Interviewer: What surface does this antibody Fv cover on its target, a methionine–tRNA ligase from the Patescibacteria group?

Designer: A patch of loops and short stretches of strand, where lysines and acidic residues mix with a few hydrophobic ones. Every structure and binding verdict here comes from computation, not experiment.

Interviewer: The target sequence, possibly a single domain, is: MISYEDFKKVDLKTATIEKAEAVEGSEKLVRLEINVGSEKRQIVAGVIKNYPPETLTGKQIIIVANLEPKKLMGLESQGMLLAVDSPDGPILLTPDKKVEDGAIIK

The starting design is: VH: EVQLQQSGAELVRPGALVKLSCKASGFSITNILFHWVKQRPEQGLEWIGWINLGKGRIIYDPRFRGKASITADTSSNTAYLQLSSLTSEDAAVYYCATHEYGSPKDFAYWGQGTTLTVSA VL: DIQMTQSPSSLFASLGGKVTITCKASQDIIRNLAWFQHKPGKGPRLLIHYGSYLAPGIPSRFSGSGSGRDYSFSISNLEPEDIATYYCLQDLAYETFGGGTKLEIK

In silico complex, binder last:
Amino acid sequence: MISYEDFKKVDLKTATIEKAEAVEGSEKLVRLEINVGSEKRQIVAGVIKNYPPETLTGKQIIIVANLEPKKLMGLESQGMLLAVDSPDGPILLTPDKKVEDGAIIK
Amino acid sequence: EVQLQQSGAELVRPGALVKLSCKASGFSITNILFHWVKQRPEQGLEWIGWINLGKGRIIYDPRFRGKASITADTSSNTAYLQLSSLTSEDAAVYYCATHEYGSPKDFAYWGQGTTLTVSA
Amino acid sequence: DIQMTQSPSSLFASLGGKVTITCKASQDIIRNLAWFQHKPGKGPRLLIHYGSYLAPGIPSRFSGSGSGRDYSFSISNLEPEDIATYYCLQDLAYETFGGGTKLEIK
């Protein structure tokens, strides 16, 4: 069990995908350029199985904005998008209605 | 009933070229991936590459570029593995396997294997 | 390249017992890991996909877990038909098999 103060340490924000490109050698990884309102970032995510890159541009997502960057296949990922784990691969979480980029989630 | 039927055993000479086949039957095919896998005695399994039958995209392990060529005939649901400039290192059992995109059947279907022997 | 280190290379176990096999990836593979059973004269058989999901028709005495770089596979209530070689496979990018684990049952 965690406290509300612990939950608040996770910085959740909305973002819009502006560009999506498949990562060479992978049927799973996509490189995303996203707009978080105050800044733009690169995220690498394993969602192609359910989301071919051409379907991702313009889609809104939810990210963990304050996660330490990591590299995946040599590409820097500056955060993590939220998705449902499923046996058929990740399913994205999105705002139900269009929102501003960088909106706070609580 | 879903089956992958691979071509029969091959005995070939060094320097030759061979083309192995893997035919899928008994399922509806959209966006099917065909994987090729090599097994040498006591070396375990090595992934060679895959072809996406619906999109035609092909990915190879870098170690097999120039050695292996993967093709397919979508009208017959058949994938092919061509191996060139054969040496004793190419003697192995070769398997095909399917990967259906978005399905719990990932790598669910494997062929019986094709034995390739390379002899002087 | 993503390297997979599978341990142990061989196992001896008793009927009705439990064994655990591990695979460690050289980088985060985001749960893109499958487990296979391989018996002589047959093609490999998929047991577990996406880290922990049972393939259709596989008994629940087989299980998988893990995340990031570290993954485990277990067989409980060992039966004579479980004598085989077991492999992990990362399928994030440029698919890579682990070295295999030969299981023998006394």

Numbering runs sequentially along each chain. Binder residues are marked VH or VL; the rest are the target's. Each variant is compared with the incumbent, the best design so far.

VL Ala93, in CDR-L3, touches Ser26 and Met73. Is Ala93 to Leu predicted to harm or help the complex?

Designer: Harm it badly. No reliable binding pose emerges, so I can't describe new contacts. The space probably suits only a small side chain. We keep alanine.

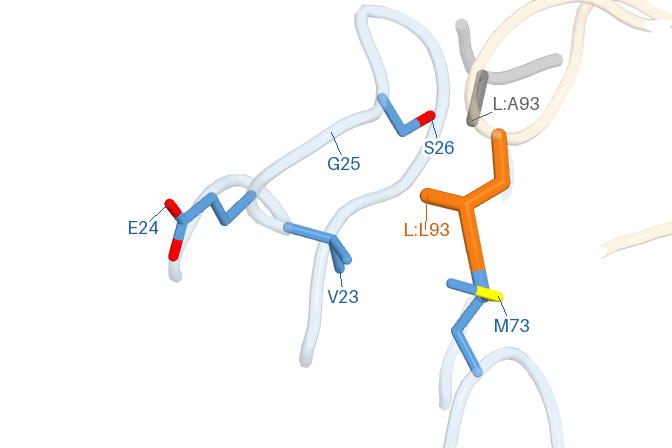
VL Ala93 to Leu near Ser26 and Met73, with the old side chain gray, the new one orange and target residues blue. Here and below, any dashes link polar atoms that lie close in one sampled model; the text goes by what most predictions agree on, which may be fewer bonds.

Interviewer: VH Phe34, in CDR-H1, has no consistent target contact. Any predicted binding penalty from Phe34 to Ile?

Designer: None, and no bonus either. Isoleucine also stays out of the interface, which may explain the indifference. The incumbent stands.

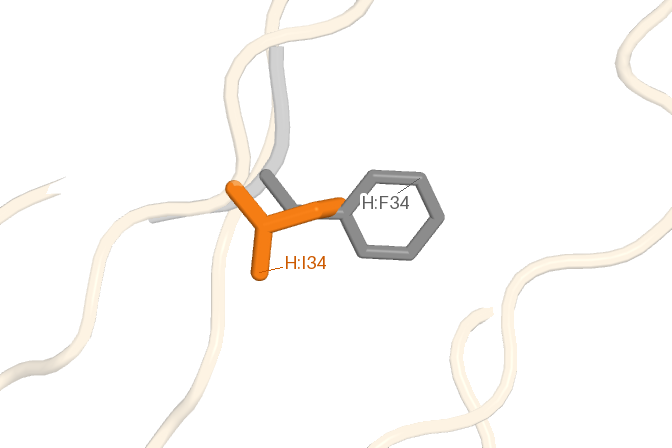
VH Phe34 to Ile, with no target residue close enough to draw.

Interviewer: VL Tyr50, in CDR-L2, hydrogen-bonds to Asp85. Does Tyr50 to Trp improve or worsen predicted binding?

Designer: It worsens it, so tyrosine stays. Tryptophan still bonds to Asp85 and also reaches Pro90, so the contacts don't explain the loss. Perhaps the larger ring fits awkwardly.

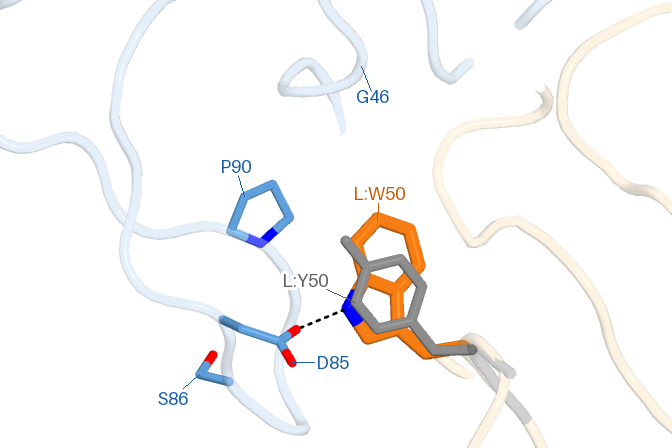
VL Tyr50 to Trp beside Asp85 and Pro90.

Interviewer: VL Arg31, in CDR-L1, forms a salt bridge with Asp85. Is the Arg31 to Phe variant modelled as a stronger or weaker binder?

Designer: Weaker. Phenylalanine finds no lasting partner, although VL Asn32 gains packing against Lys28. Losing the positive charge opposite Asp85 is the likely cost, and we keep arginine.

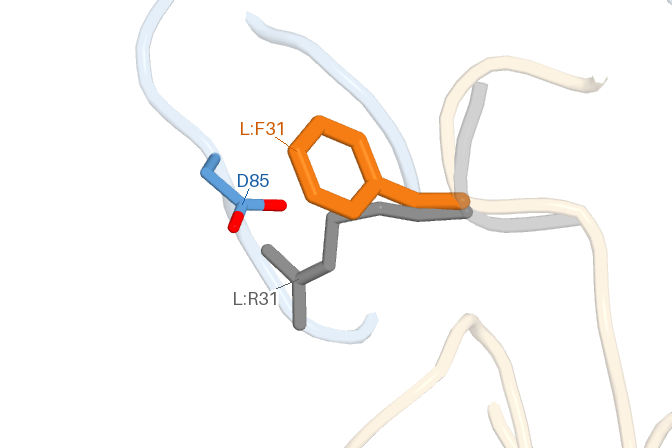
VL Arg31 to Phe near Asp85.

Interviewer: VL Tyr53, in CDR-L2, rests against Ser86 and Pro87. Do you expect Tyr53 to Phe to harm or help?

Designer: It's predicted to help, and becomes the incumbent. The ring keeps both contacts, while VL Tyr50 now lies against Asp85 and Pro90. The hydroxyl had no evident bonding partner on the target, so removing it may let these surfaces settle together.

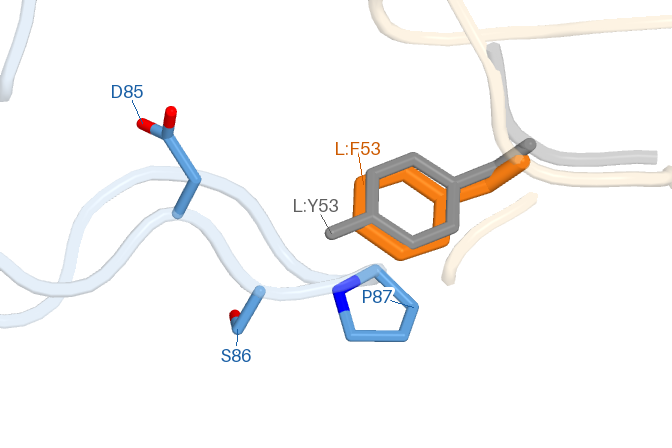
VL Tyr53 to Phe alongside Asp85, Ser86 and Pro87.

Interviewer: VH Asn52, in CDR-H2, hydrogen-bonds to Glu27. Does Asn52 to His carry a computed penalty?

Designer: No, nor a gain, so asparagine remains. Histidine loses the bond and makes no regular contact, suggesting that this bond contributes little.

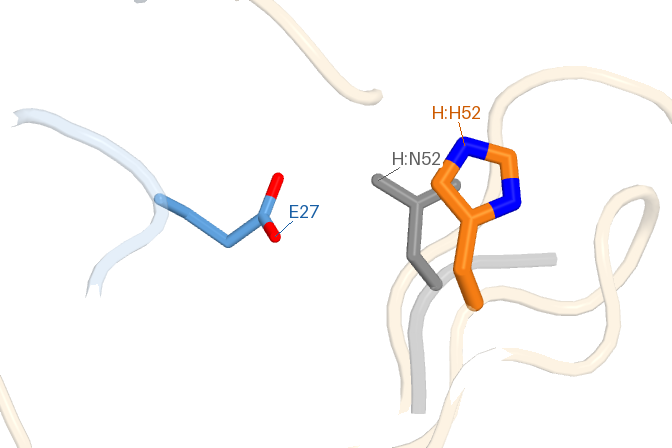
VH Asn52 to His near Glu27.

Interviewer: VL Ile30, in CDR-L1, touches Leu72, while VL Ala55, in CDR-L2, has no persistent contact. Do Ile30 to Leu and Ala55 to Val together improve or worsen predicted binding?

Designer: They improve it, and both carry forward. VL Leu30 meets Ala45 instead of Leu72, and VL Val55 stays off the target. Leucine's different branching may fit better, or valine may support its loop; the paired result can't separate them.

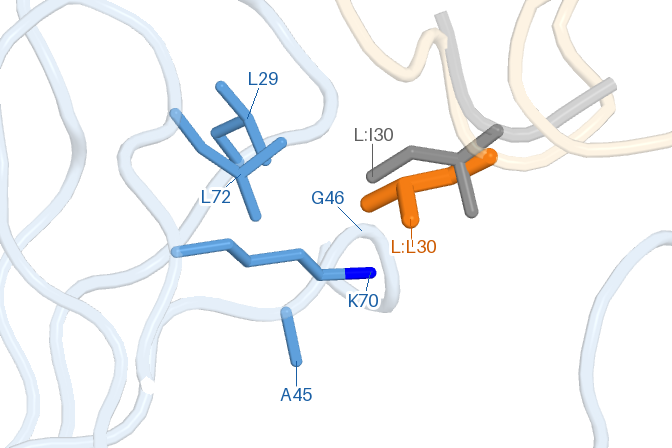
VL Ile30 to Leu near Ala45 and Leu72.

Interviewer: VH Leu33, in CDR-H1, leans on Glu27. Is the Leu33 to Pro variant expected to be stronger or weaker?

Designer: Neither; its predicted binding is about equivalent, and leucine stays. Proline still touches Glu27, though VH Arg57 loses its salt bridge to that residue. Apparently this edge tolerates some rearrangement.

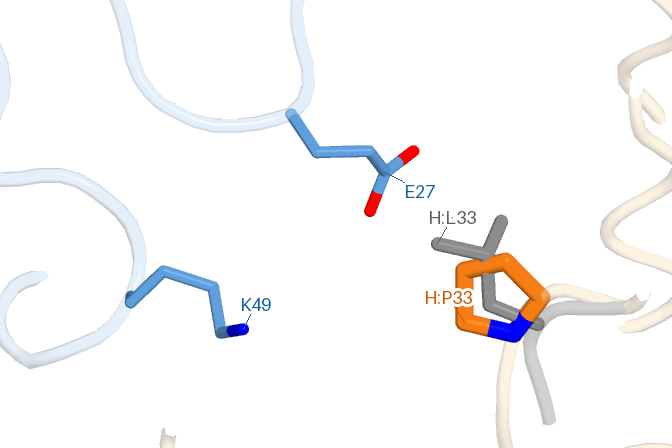
VH Leu33 to Pro near Glu27 and Lys49.

Interviewer: VL Gln27, in CDR-L1, hydrogen-bonds to the Met73 backbone. Is Gln27 to Leu harmful or helpful in the model?

Designer: Harmful, so we retain glutamine. Leucine merely grazes Leu72, and its side chain cannot hydrogen-bond. Even beside hydrophobic residues, a polar group that reaches the backbone seems more useful.

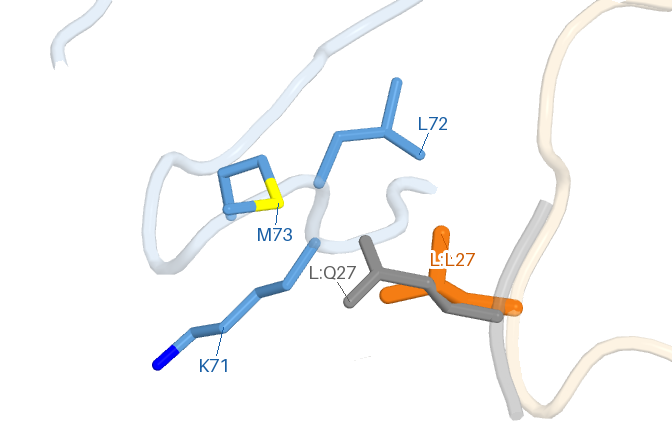
VL Gln27 to Leu beside Leu72 and Met73.

Interviewer: VH Ile59, in CDR-H2, touches Gly25. VL Leu92, in CDR-L3, contacts Leu29 and bonds through its backbone to Ser26. Any predicted penalty from VH Ile59 to Ser with VL Leu92 to Asn?

Designer: Yes, a large one, and neither is kept. The model can't place this variant with confidence. Both swaps trade hydrophobic packing for a polar group, a plausible cause, but either could be responsible.

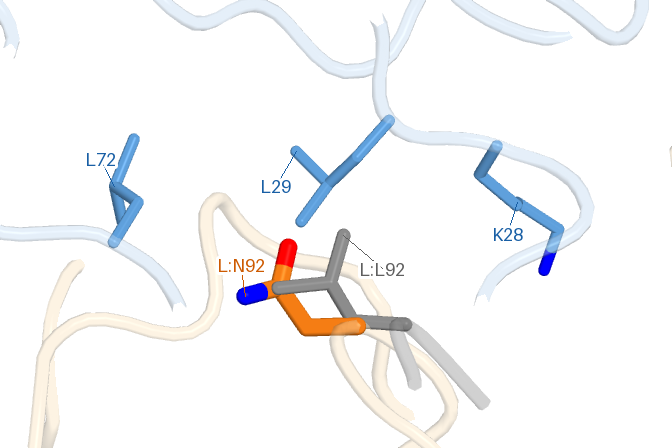
VL Leu92 to Asn, laid onto the earlier design's pose, near Lys28, Leu29 and Leu72.

Interviewer: VL Leu30 touches Ala45, and VL Leu92 still meets Ser26 and Leu29. Do Leu30 to Phe and Leu92 to Trp together improve or worsen modelled binding?

Designer: They worsen it greatly, leaving no trustworthy pose. These aromatics may crowd the region around Leu29 and Leu72, though I can't blame either alone. Both leucines stay.

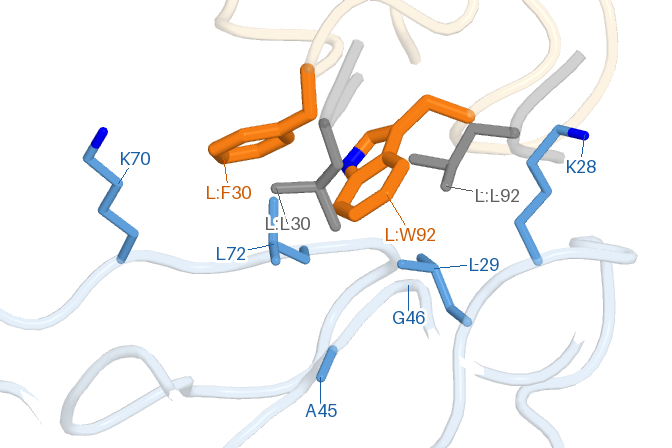
VL Leu30 to Phe and Leu92 to Trp near Leu29, Ala45 and Leu72.

Interviewer: In CDR-L3, VL Asp91 holds Lys28 through a salt bridge and a backbone hydrogen bond. VL Tyr94 touches Gly25 and Met73, bonding backbone to backbone with Gly25. Do Asp91 to Tyr and Tyr94 to Gln make a stronger or weaker predicted binder?

Designer: A far weaker one, which we drop. VL Tyr91 only rests against Lys28, and VL Gln94 keeps just the backbone bond. CDR-H3 gains contacts with Glu27, Lys28 and Asp88, but VH Trp50 and VH Arg57 release Glu27, and VH Asp106 releases Lys49. Lost charge pairing and lost ring packing could both contribute.

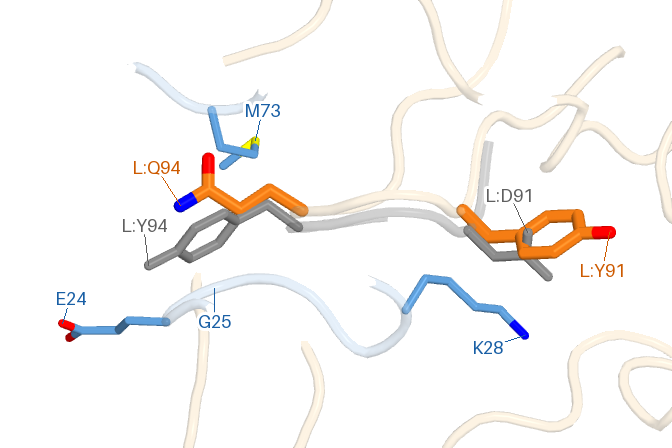
VL Asp91 to Tyr and Tyr94 to Gln near Gly25, Lys28 and Met73.

Interviewer: In CDR-H3, VH Pro104 touches Asp88, and VH Asp106 forms salt bridges with Lys28 and Lys49. Are Pro104 to Arg and Asp106 to Asn together computed to harm or help?

Designer: They do severe harm, so the incumbent holds. VH Arg104 pairs with Asp85, bonds to the Ser86 backbone and touches Gly89, but VH Asn106 only brushes Glu27 and Lys28. The VH Arg57 bridge goes, as does packing by VL Arg31 and VL His49. I suspect the lysines miss their acidic partner, though the new arginine may also disturb its neighbors.

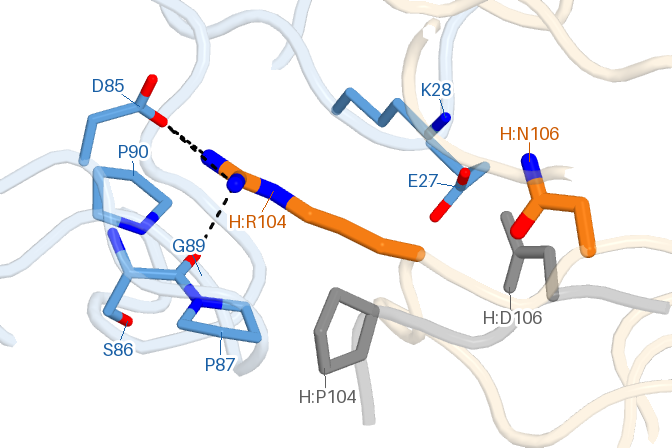
VH Pro104 to Arg and Asp106 to Asn near Glu27, Lys28, Asp85 and Ser86.

Interviewer: VL Asn32, in CDR-L1, hydrogen-bonds to Lys28. Any predicted penalty from Asn32 to Tyr?

Designer: None; it's a bonus, and this becomes the incumbent. Tyrosine lies against Lys28 and Gly46 and hydrogen-bonds to the Gly46 backbone. Glycine has no side chain, which probably leaves room for the ring to add packing while still making a polar link.

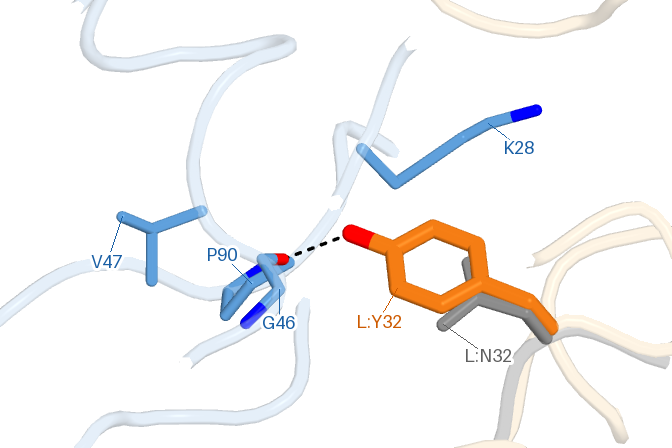
VL Asn32 to Tyr beside Lys28 and Gly46.

Interviewer: VH Pro104 now touches Lys49 and Asp88. Does Pro104 to Met improve or worsen expected binding?

Designer: Neither; it looks neutral, and proline stays. Methionine keeps those contacts and adds Gly89, perhaps with its flexibility offsetting the extra reach.

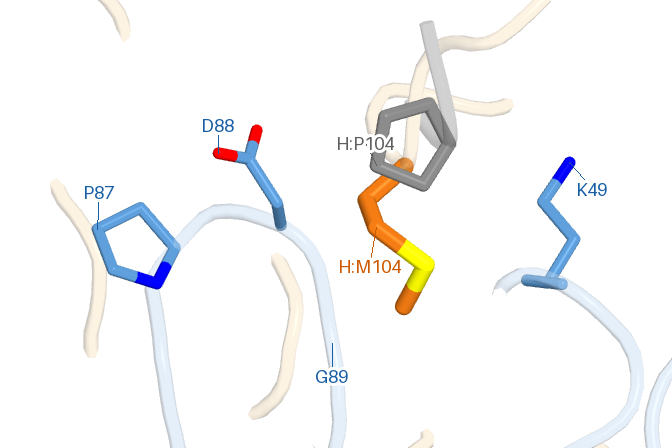
VH Pro104 to Met near Lys49, Asp88 and Gly89.

Interviewer: Which design is best overall?

Designer: The one with VL Ile30 to Leu, Asn32 to Tyr, Tyr53 to Phe and Ala55 to Val, and VH unchanged. It is predicted to bind far better than the start, with a confidently modelled interface.

Its sequence is: VH: EVQLQQSGAELVRPGALVKLSCKASGFSITNILFHWVKQRPEQGLEWIGWINLGKGRIIYDPRFRGKASITADTSSNTAYLQLSSLTSEDAAVYYCATHEYGSPKDFAYWGQGTTLTVSA VL: DIQMTQSPSSLFASLGGKVTITCKASQDILRYLAWFQHKPGKGPRLLIHYGSFLVPGIPSRFSGSGSGRDYSFSISNLEPEDIATYYCLQDLAYETFGGGTKLEIK

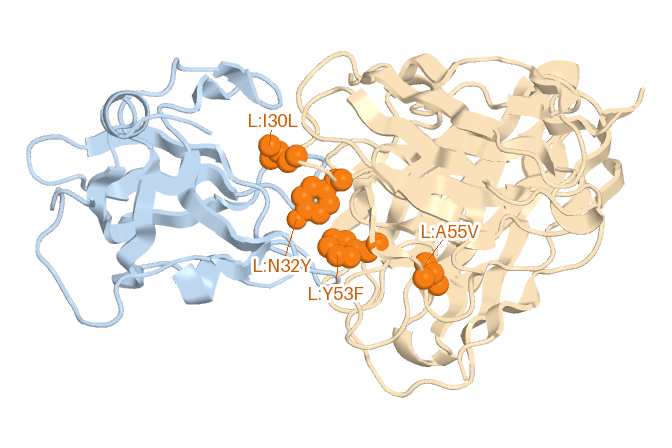
The final complex, with the target pale blue, the binder pale orange and side chains differing from the start as orange spheres.

Interviewer: What does this target want from a binder?

Designer: The predictions favor matched charges: VL Arg31 opposite Asp85, and probably VL Asp91 and VH Asp106 facing the lysines, though those acids were changed only in paired swaps. They favor hydrogen bonds to the target's backbone, from VL Gln27 to Met73 and VL Tyr32 to Gly46. Along the stretch from Asp85 to Pro90, they prefer tyrosine at VL 50 and phenylalanine at VL 53.

They also favor a small residue at VL 93 and, less certainly, leucines at VL 30 and 92, tyrosine at VL 94 and isoleucine at VH 59. VH 33, 34, 52 and 104 each tolerate a substitution without gain. Avoid stripping away the charged partners of Asp85 and Lys28, or adding bulk at VL 50 and 93: extra contacts alone don't ensure better predicted binding.